Q: What chemical problem does a binder face on this DUF86 domain-containing protein from Alicyclobacillaceae?

A: The site mixes greasy side chains with charged ones and exposed loop backbone. A binder must cover the oily parts without leaving polar groups buried and unpaired.

Q: The target sequence is: MFITDQHRTQIRRFLEVMEGQSQILCTIKEHTPDEFQTQPVLQAAAERALHIALECLTDIGNIIIDALVMRDAASYEDIFLILTEEGVFEKEFAEHFVKAVRFRKTLVHDYLDLTHEHVFRVVQEHAEDFATVKTSIAKYVQLT

The starting design, a minibinder, is: NEILRALEEIHRILRVMLRRVMRLEQEAAAAGDRDSAERLRRMAERIVAELQAVNAEIREERQ

A model of the two together, with the target as the first chain:
């Protein structure tokens, strides 16, 4: 019905997982492009951490949309757009971060087209953004 | 589909109403006006019930 304490407990757990993945991405960001291109373990870690962090956002978004009876999402990207329309995310931040949200499709469905260069670029551009995502969601659902 | 468009418009209007009522409830609660906050919370609950009904109708129209 409304955002309940049970919803907040679930959202907190997803945010904790997201923060853990963000820390992994920030560590990977400290490498040079050449280091990333030559280390399959870093490449796999980046892909997995991005995927999990974006899935956490999607799962949180579904909880909020359902609890507040927002419009139904047409896609995973639309979940993020709905939250932005409802004021969860600042407009300029959302215009920047939606590029990371769109990248989820490549990670999950078009992974044969995935290049390590593209993965590293997403890490460089967005690794720190998950902290903003966490703060924005926590403020909206009153976890703080 | 005219029915679907009407339902989606009704949903949008109810969302606007809910956001406004929730803002007013938060302001009343912050001011310590518990009676007003409670009345506004009950109004928000009625709006949520209408949103749930409209969403169910939208889903049926899309099937």
């Amino acid at each position: 019905m409304f955002i309940t304490d049970q919803h907040r407990t679930q959202i907190r757990r997803f945010l904790e997982v997201m923060e853990g993945q963000s820390q992994i991405l920030c560590t990977i960001k400290e490498h040079t492009p050449d280091e990333f291109q030559t280390q399959p373990v870093l490449q796999a870690a980046a892909e997995r951490a991005l995927h999990i962090a974006l899935e956490c956002l999607t799962d949180i978004g579904n909880i909020i949309i359902d609890a507040l009876v927002m419009r139904d999402a047409a896609s995973y990207e639309d979940i993020f757009l709905i939250l932005t329309e409802e004021g969860v995310f600042e407009k300029e931040f959302a215009e920047h971060f939606v590029k990371a949200v769109r990248f989820r499709k490549t990670l999950v469905h078009d992974y044969l087209d995935l290049t390590h260069e593209h993965v590293f670029r997403v890490v460089q551009e967005h690794a720190e953004d998950f902290a903003t995502v966490k703060t924005s969601i926590a403020k909206y659902v009153q976890l703080t | 589909n005219e029915i679907l468009r009407a339902l989606e418009e009704i949903h949008r209007i109810l969302r606007v109403m809910l956001r406004r009522v929730m803002r007013l409830e938060q302001e009343a609660a912050a001011a310590g006006d518990r009676d007003s906050a409670e009345r506004l919370r009950r109004m928000a609950e009625r709006i949520v019930a209408e949103l749930q009904a409209v969403n169910a109708e939208i889903r049926e129209e899309r099937q």

How do they meet?

A: All structures and outcomes here are computed, not measured. On the binder's first helix, His11 and Arg15 hydrogen-bond to target backbone at Val69 and Leu68 respectively, while Arg15 and Arg19 pair with the target's Glu86. The second helix covers the target's Phe2 and Val69, and its Arg59 pairs with the target's Asp72. Throughout, positions 11 to 62 are the binder's, and all others the target's.

Q: How does predicted affinity respond to arginine 15 to phenylalanine, leucine 18 to tyrosine, valine 48 to asparagine and leucine 51 to arginine?

A: It falls sharply, and the mutant cannot be reliably placed. Phenylalanine cannot reproduce Arg15's polar bonds, and polar groups replace the greasy side chains against Phe2 and Val69. Any of these could contribute.

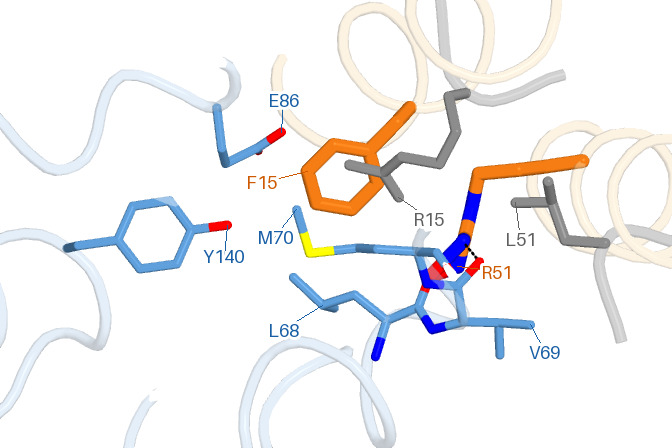
Arginine 15 to phenylalanine and leucine 51 to arginine near Leu68, Val69 and Glu86, with old side chains gray, new ones orange and target residues blue. Dashes in these pictures mark polar contacts in a single prediction; the text counts only contacts that most of the models share.

Q: Would arginine 15 to histidine with glutamate 45 to aspartate disrupt binding?

A: Yes, predicted binding weakens, and the pose is uncertain. Both are shorter, so may fail to reach Glu86 and Phe2 respectively.

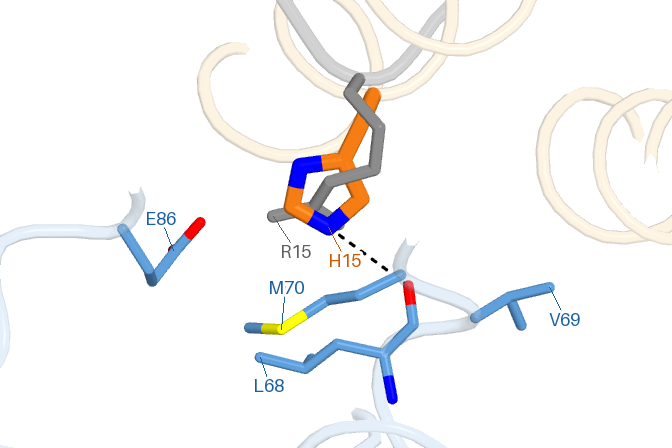
Arginine 15 to histidine, with Leu68, Met70 and Glu86.

Q: Is alanine 44 to glycine with valine 48 to isoleucine deleterious?

A: No, it is predicted to be highly advantageous, and becomes the parent sequence, the best so far and the base for further mutations. Gly44 largely withdraws from Phe2, while Ile48 touches both Phe2 and Val69, and Met22 gains contact with Leu68. Trading bulk between positions may seat the helices more snugly.

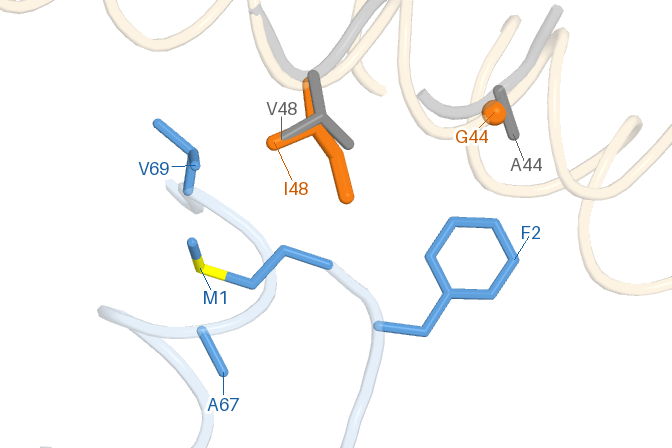
Valine 48 to isoleucine and alanine 44 to glycine, with Phe2 and Val69.

Q: Is binding better after arginine 19 to leucine and arginine 59 to lysine?

A: No, the prediction is much worse, with no dependable pose. Leucine cannot form the salt bridge to Glu86, and lysine, though positive, may reach Asp72 less well.

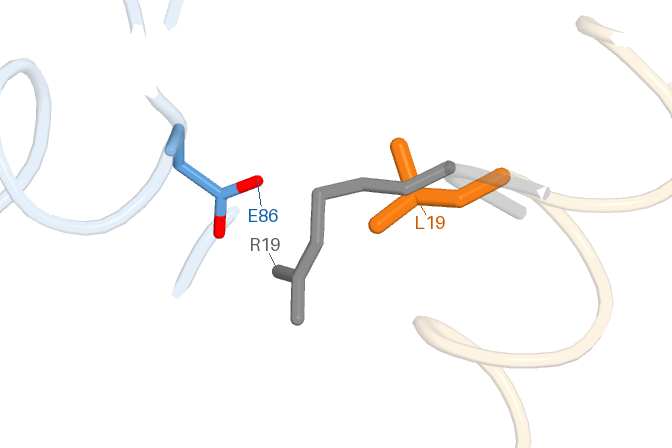
Arginine 19 to leucine, with Glu86.

Q: Describe the effect of methionine 22 to tyrosine and glycine 44 to aspartate.

A: Predicted affinity drops steeply, and the placement is doubtful. Flexible Met22 lies against Phe2 and Leu68, where a rigid ring may not fit, and aspartate brings charge near Phe2.

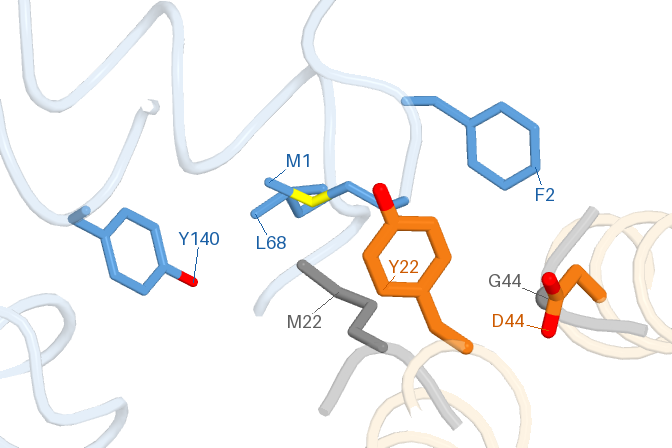
Methionine 22 to tyrosine and glycine 44 to aspartate, with Phe2 and Leu68.

Q: Would arginine 15 to asparagine with glutamine 26 to tyrosine disrupt binding?

A: Yes, severely in the prediction, which settles on no pose. Short, neutral asparagine cannot replace the salt bridge to Glu86. Gln26 only grazes Gln142, and the tyrosine's effect is unclear.

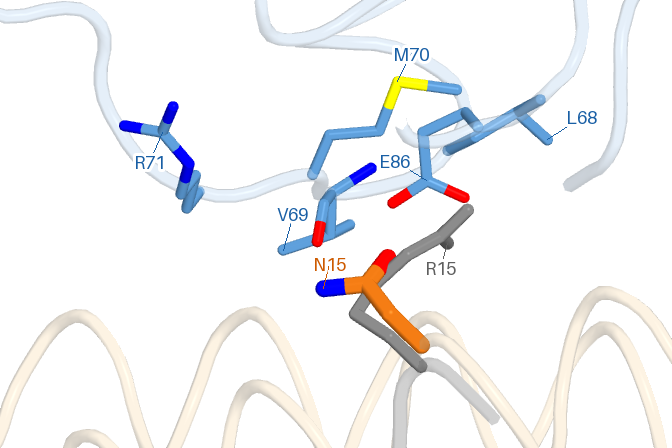
Arginine 15 to asparagine, overlaid on the parent's pose, with Leu68, Met70 and Glu86.

Q: Are arginine 19 to lysine, glutamate 25 to leucine, glutamate 45 to leucine and asparagine 55 to lysine deleterious together?

A: No, the predicted gain is large, and this becomes the parent sequence. Lys19 keeps the Glu86 bridge. Where the glutamates made little contact, both leucines meet Phe2, and Leu25 also meets Met1. Like Asn55, Lys55 touches Val69, but it adds Arg71, a hydrogen bond to Met70's backbone and a salt bridge to Asp72. Both greasy cover and charge pairing plausibly help.

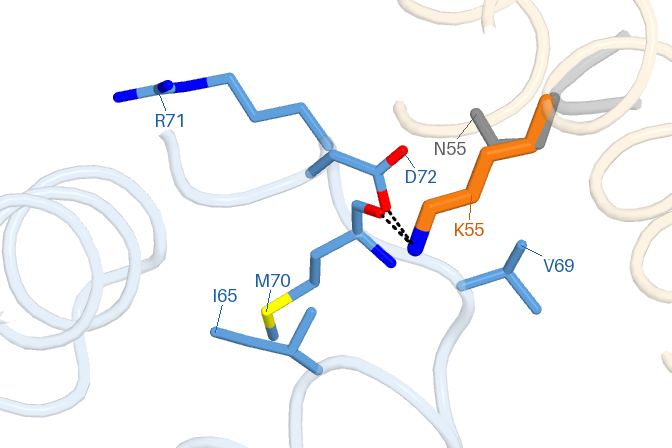
Asparagine 55 to lysine, with Val69, Met70, Arg71 and Asp72.

Q: Is binding better after arginine 15 to phenylalanine, alanine 29 to serine, leucine 45 to valine and lysine 55 to alanine?

A: No, it is predicted to be far worse. Phe15 rests against Leu68, Met70 and Glu86 without arginine's polar bonds. Ala55 loses lysine's bonds too, Val45 scarcely reaches Phe2, and Ser29 gives up a faint contact with Met1.

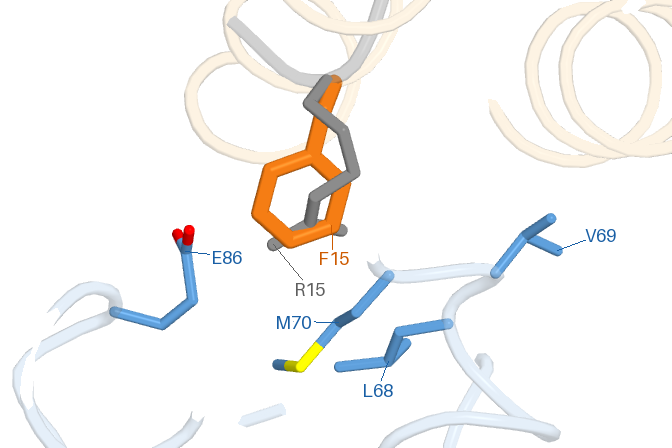
Arginine 15 to phenylalanine, with Leu68, Met70 and Glu86.

Q: What follows from leucine 18 to phenylalanine and leucine 40 to tyrosine?

A: Predicted affinity falls. Phe18 keeps Phe2 and adds Leu68, and Ile48 picks up Val69, but Met22 loses Leu68 and Leu25 loses Phe2. Tyr40 drops a marginal Phe2 contact. The ring at 18 may be displacing its neighbours.

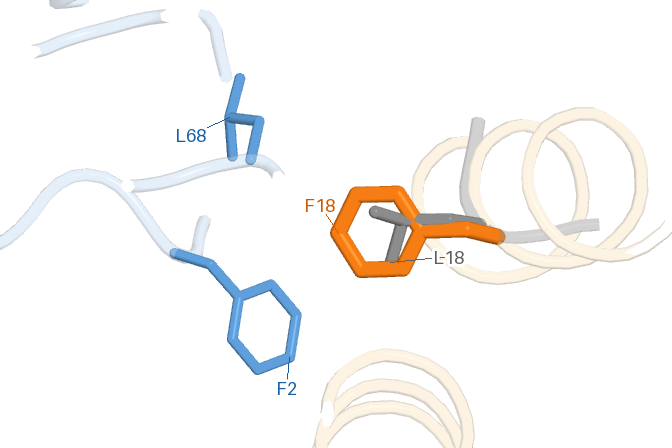
Leucine 18 to phenylalanine, with Phe2 and Leu68.

Q: Would leucine 25 to methionine with glycine 44 to methionine disrupt binding?

A: Yes, modelled binding suffers badly. Met44 reaches Phe2, but Leu18 and Leu45 lose it, Met25 leaves Met1 and Phe2, and Lys55 packs less against Asp72. Bulk at 44 may wedge the surfaces apart.

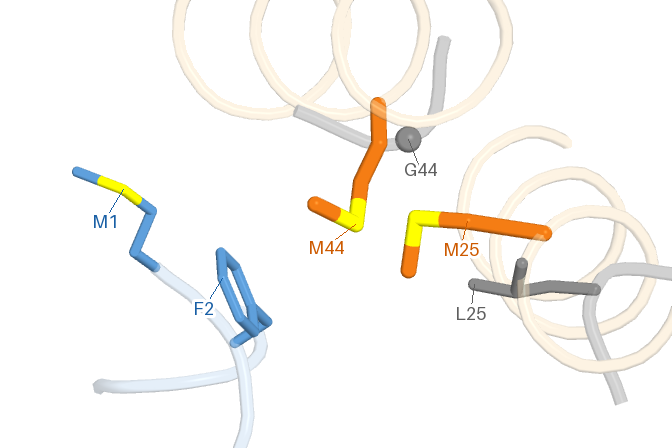
Leucine 25 to methionine and glycine 44 to methionine, with Met1 and Phe2.

Q: Is leucine 18 to isoleucine with glutamine 52 to glutamate deleterious?

A: Yes, strongly, by prediction. The two positions still touch Phe2 and Val69 respectively, and Leu25 loses Phe2 while Ile48 gains Val69. These small shifts hardly explain it, though a new negative charge may be unwelcome on this acidic site.

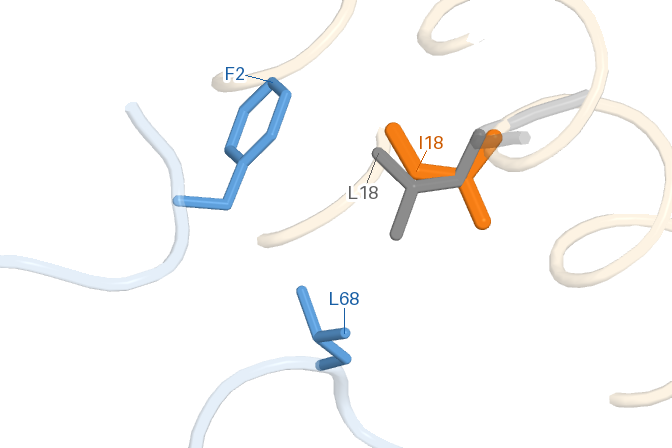
Leucine 18 to isoleucine, with Phe2 and Leu68.

Q: Is binding better after arginine 15 to isoleucine, leucine 18 to isoleucine, leucine 45 to phenylalanine and lysine 55 to valine?

A: No, it is computed to be much worse, with no trustworthy pose. The charges that pair 15 with Glu86 and 55 with Asp72 vanish, and two side chains on Phe2 change shape.

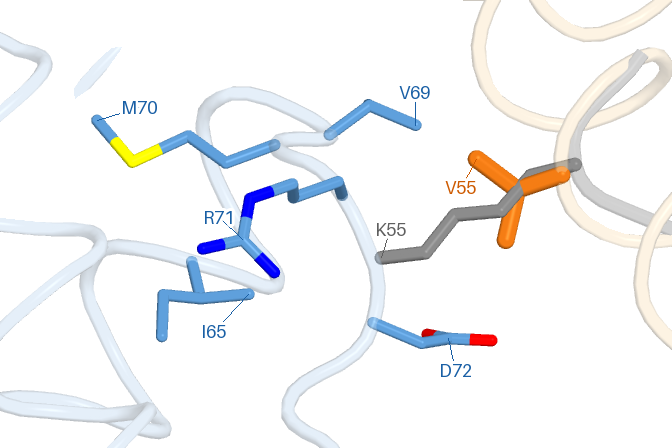
Lysine 55 to valine, overlaid on the parent's pose, with Val69, Met70 and Asp72.

Q: Describe the effect of arginine 15 to valine and arginine 59 to tyrosine.

A: Predicted affinity plunges, leaving the arrangement uncertain. Each helix gives up a salt bridge, to Glu86 and Asp72 respectively, which may loosen both.

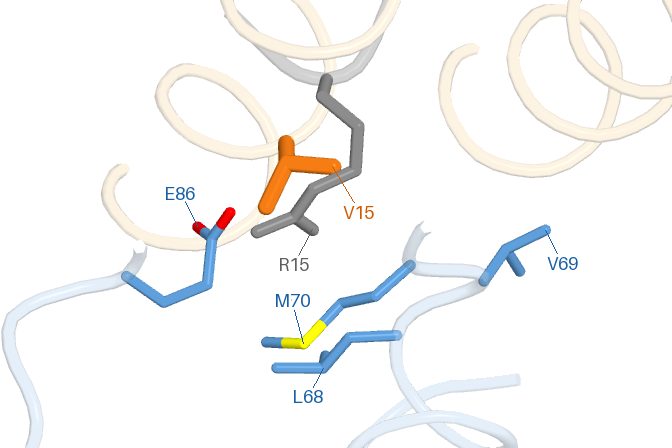
Arginine 15 to valine, with Leu68, Met70 and Glu86.

Q: Would glycine 44 to isoleucine with lysine 55 to valine disrupt binding?

A: Yes, heavily in the model, and no clear pose emerges. Isoleucine may crowd Phe2, while valine can bond to neither Met70's backbone nor Asp72.

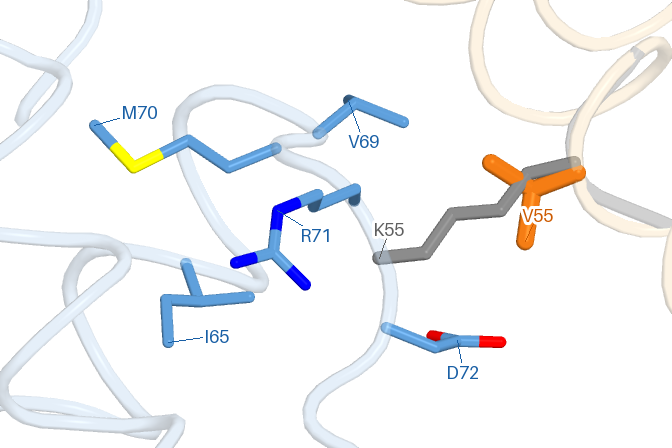
Lysine 55 to valine, superimposed on the parent's pose, with Met70, Arg71 and Asp72.

Q: Is leucine 40 to tyrosine with arginine 59 to methionine deleterious?

A: Yes, the predicted loss is large and the pose unreliable. Methionine has length but no charge for Asp72. Tyr40, replacing a leucine that skims Phe2, also appears in an earlier weakened mutant, so either may matter.

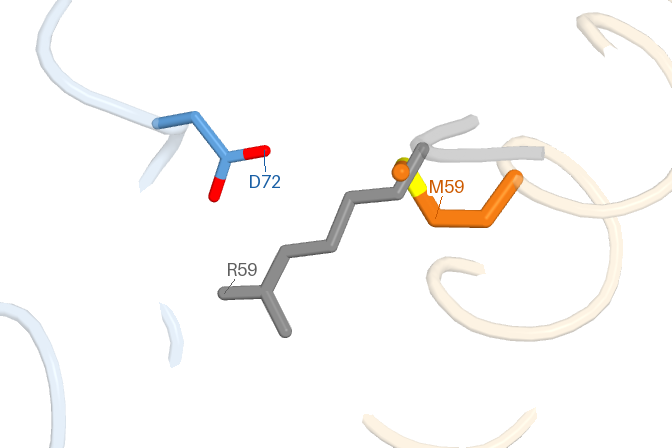
Arginine 59 to methionine, with Asp72.

Q: Is binding better after arginine 15 to methionine, lysine 19 to arginine, leucine 25 to isoleucine and arginine 62 to lysine?

A: No, it is predicted to be about unchanged, and the parent sequence stays. Met15 keeps only Met70, but Arg19 bridges and packs against Glu86. Ile25 keeps only Phe2, and Lys55 and Lys62 lose some contact with Asp72, while Ile48 gains Leu68 and Val69. Arg15 is thus replaceable here, perhaps because gains elsewhere compensate.

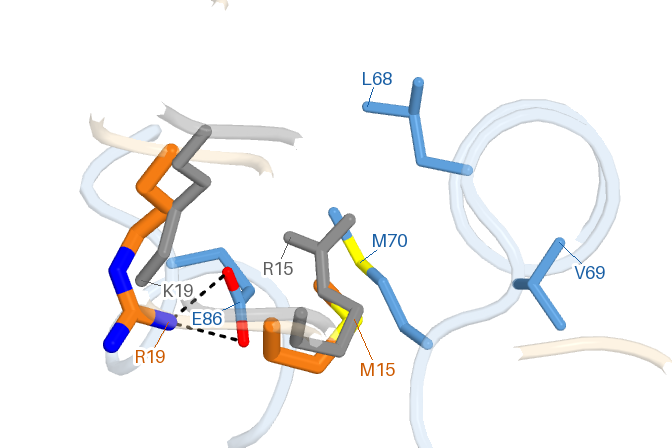
Arginine 15 to methionine and lysine 19 to arginine, with Met70 and Glu86.

Q: What follows from histidine 11 to arginine, leucine 25 to glutamate, glycine 44 to arginine and lysine 55 to asparagine?

A: Predicted affinity falls a long way, with no firm placement. Two charges arrive near Phe2, the bridge from 55 to Asp72 goes, and arginine may not reproduce His11's bond to Val69's backbone.

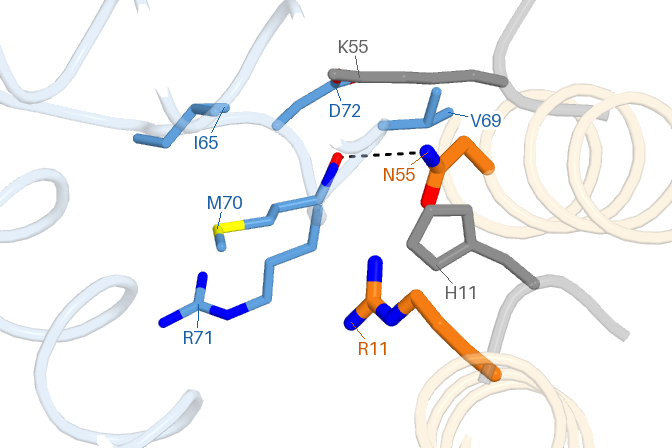
Lysine 55 to asparagine and histidine 11 to arginine, with Val69, Met70 and Asp72.

Q: Would lysine 55 to arginine with glutamate 60 to arginine disrupt binding?

A: No, it enhances predicted binding, and becomes the parent sequence. Arg55 stays on Val69 but trades Met70, Arg71 and Asp72 for a salt bridge to Asp66, leaving Asp72 to Arg59. Position 60 makes no stable contact either way, though its reversed charge may suit the acidic site.

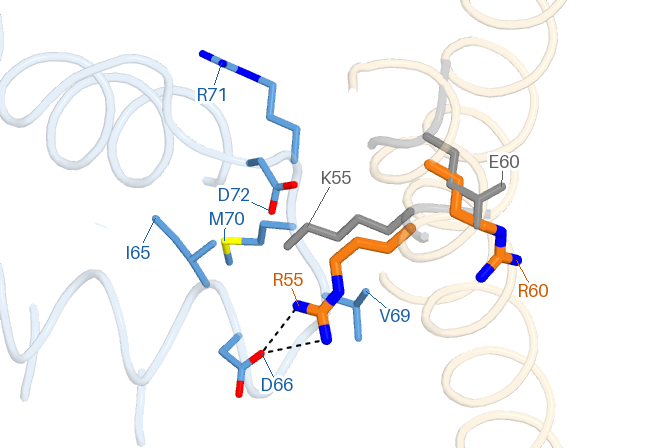
Lysine 55 to arginine and glutamate 60 to arginine, with Asp66, Val69 and Asp72.

Q: Are arginine 15 to lysine, lysine 19 to arginine, methionine 22 to proline and arginine 41 to phenylalanine deleterious together?

A: Yes, the prediction is far worse and the pose unresolved. Both swaps facing Glu86 conserve charge, and Arg41 only brushes Phe2. Proline is a plausible cause, since it can kink the helix where Met22 meets Phe2 and Leu68.

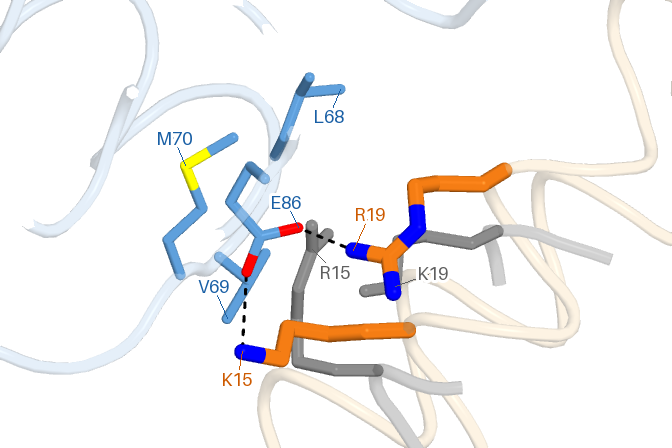
Arginine 15 to lysine and lysine 19 to arginine, with Leu68, Met70 and Glu86.

Q: Which design comes out best?

A: The parent sequence carrying Gly44, Ile48, Lys19, Leu25, Leu45, Arg55 and Arg60. It has a confidently modelled interface and far better predicted binding than the start: NEILRALEEIHRILRVMLKRVMRLLQEAAAAGDRDSAERLRRMGLRIIAELQAVRAEIRRERQ

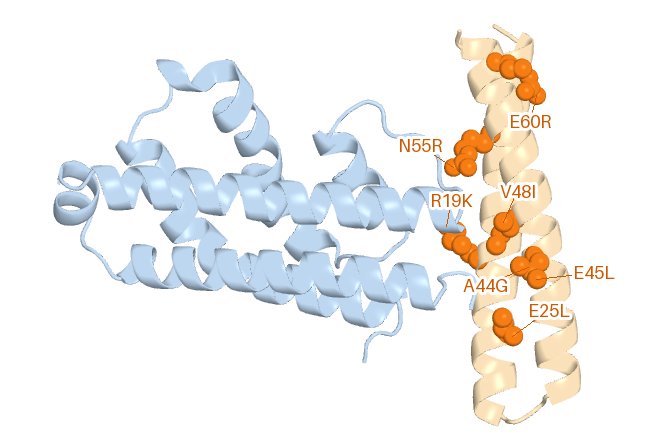
The final complex, with the target pale blue, the binder pale orange and side chains that differ from the start as orange spheres.

Q: What does this target want from a binder?

A: The predictions favor aliphatic side chains around the target's Met1, Phe2, Leu68 and Val69, supplied by Met22, Leu25, Leu45, Ile48 and Leu51, with glycine at 44. They favor long, positive side chains facing its acids: 15 and 19 for Glu86, 55 for Asp66 and 59 for Asp72. His11 and Arg15 also bond to target backbone.

They disfavor bulk at 44, new rings or charges around Phe2, proline within a helix and, usually, removing those positive charges. Since the mutations always come in groups, each single-position preference remains an inference.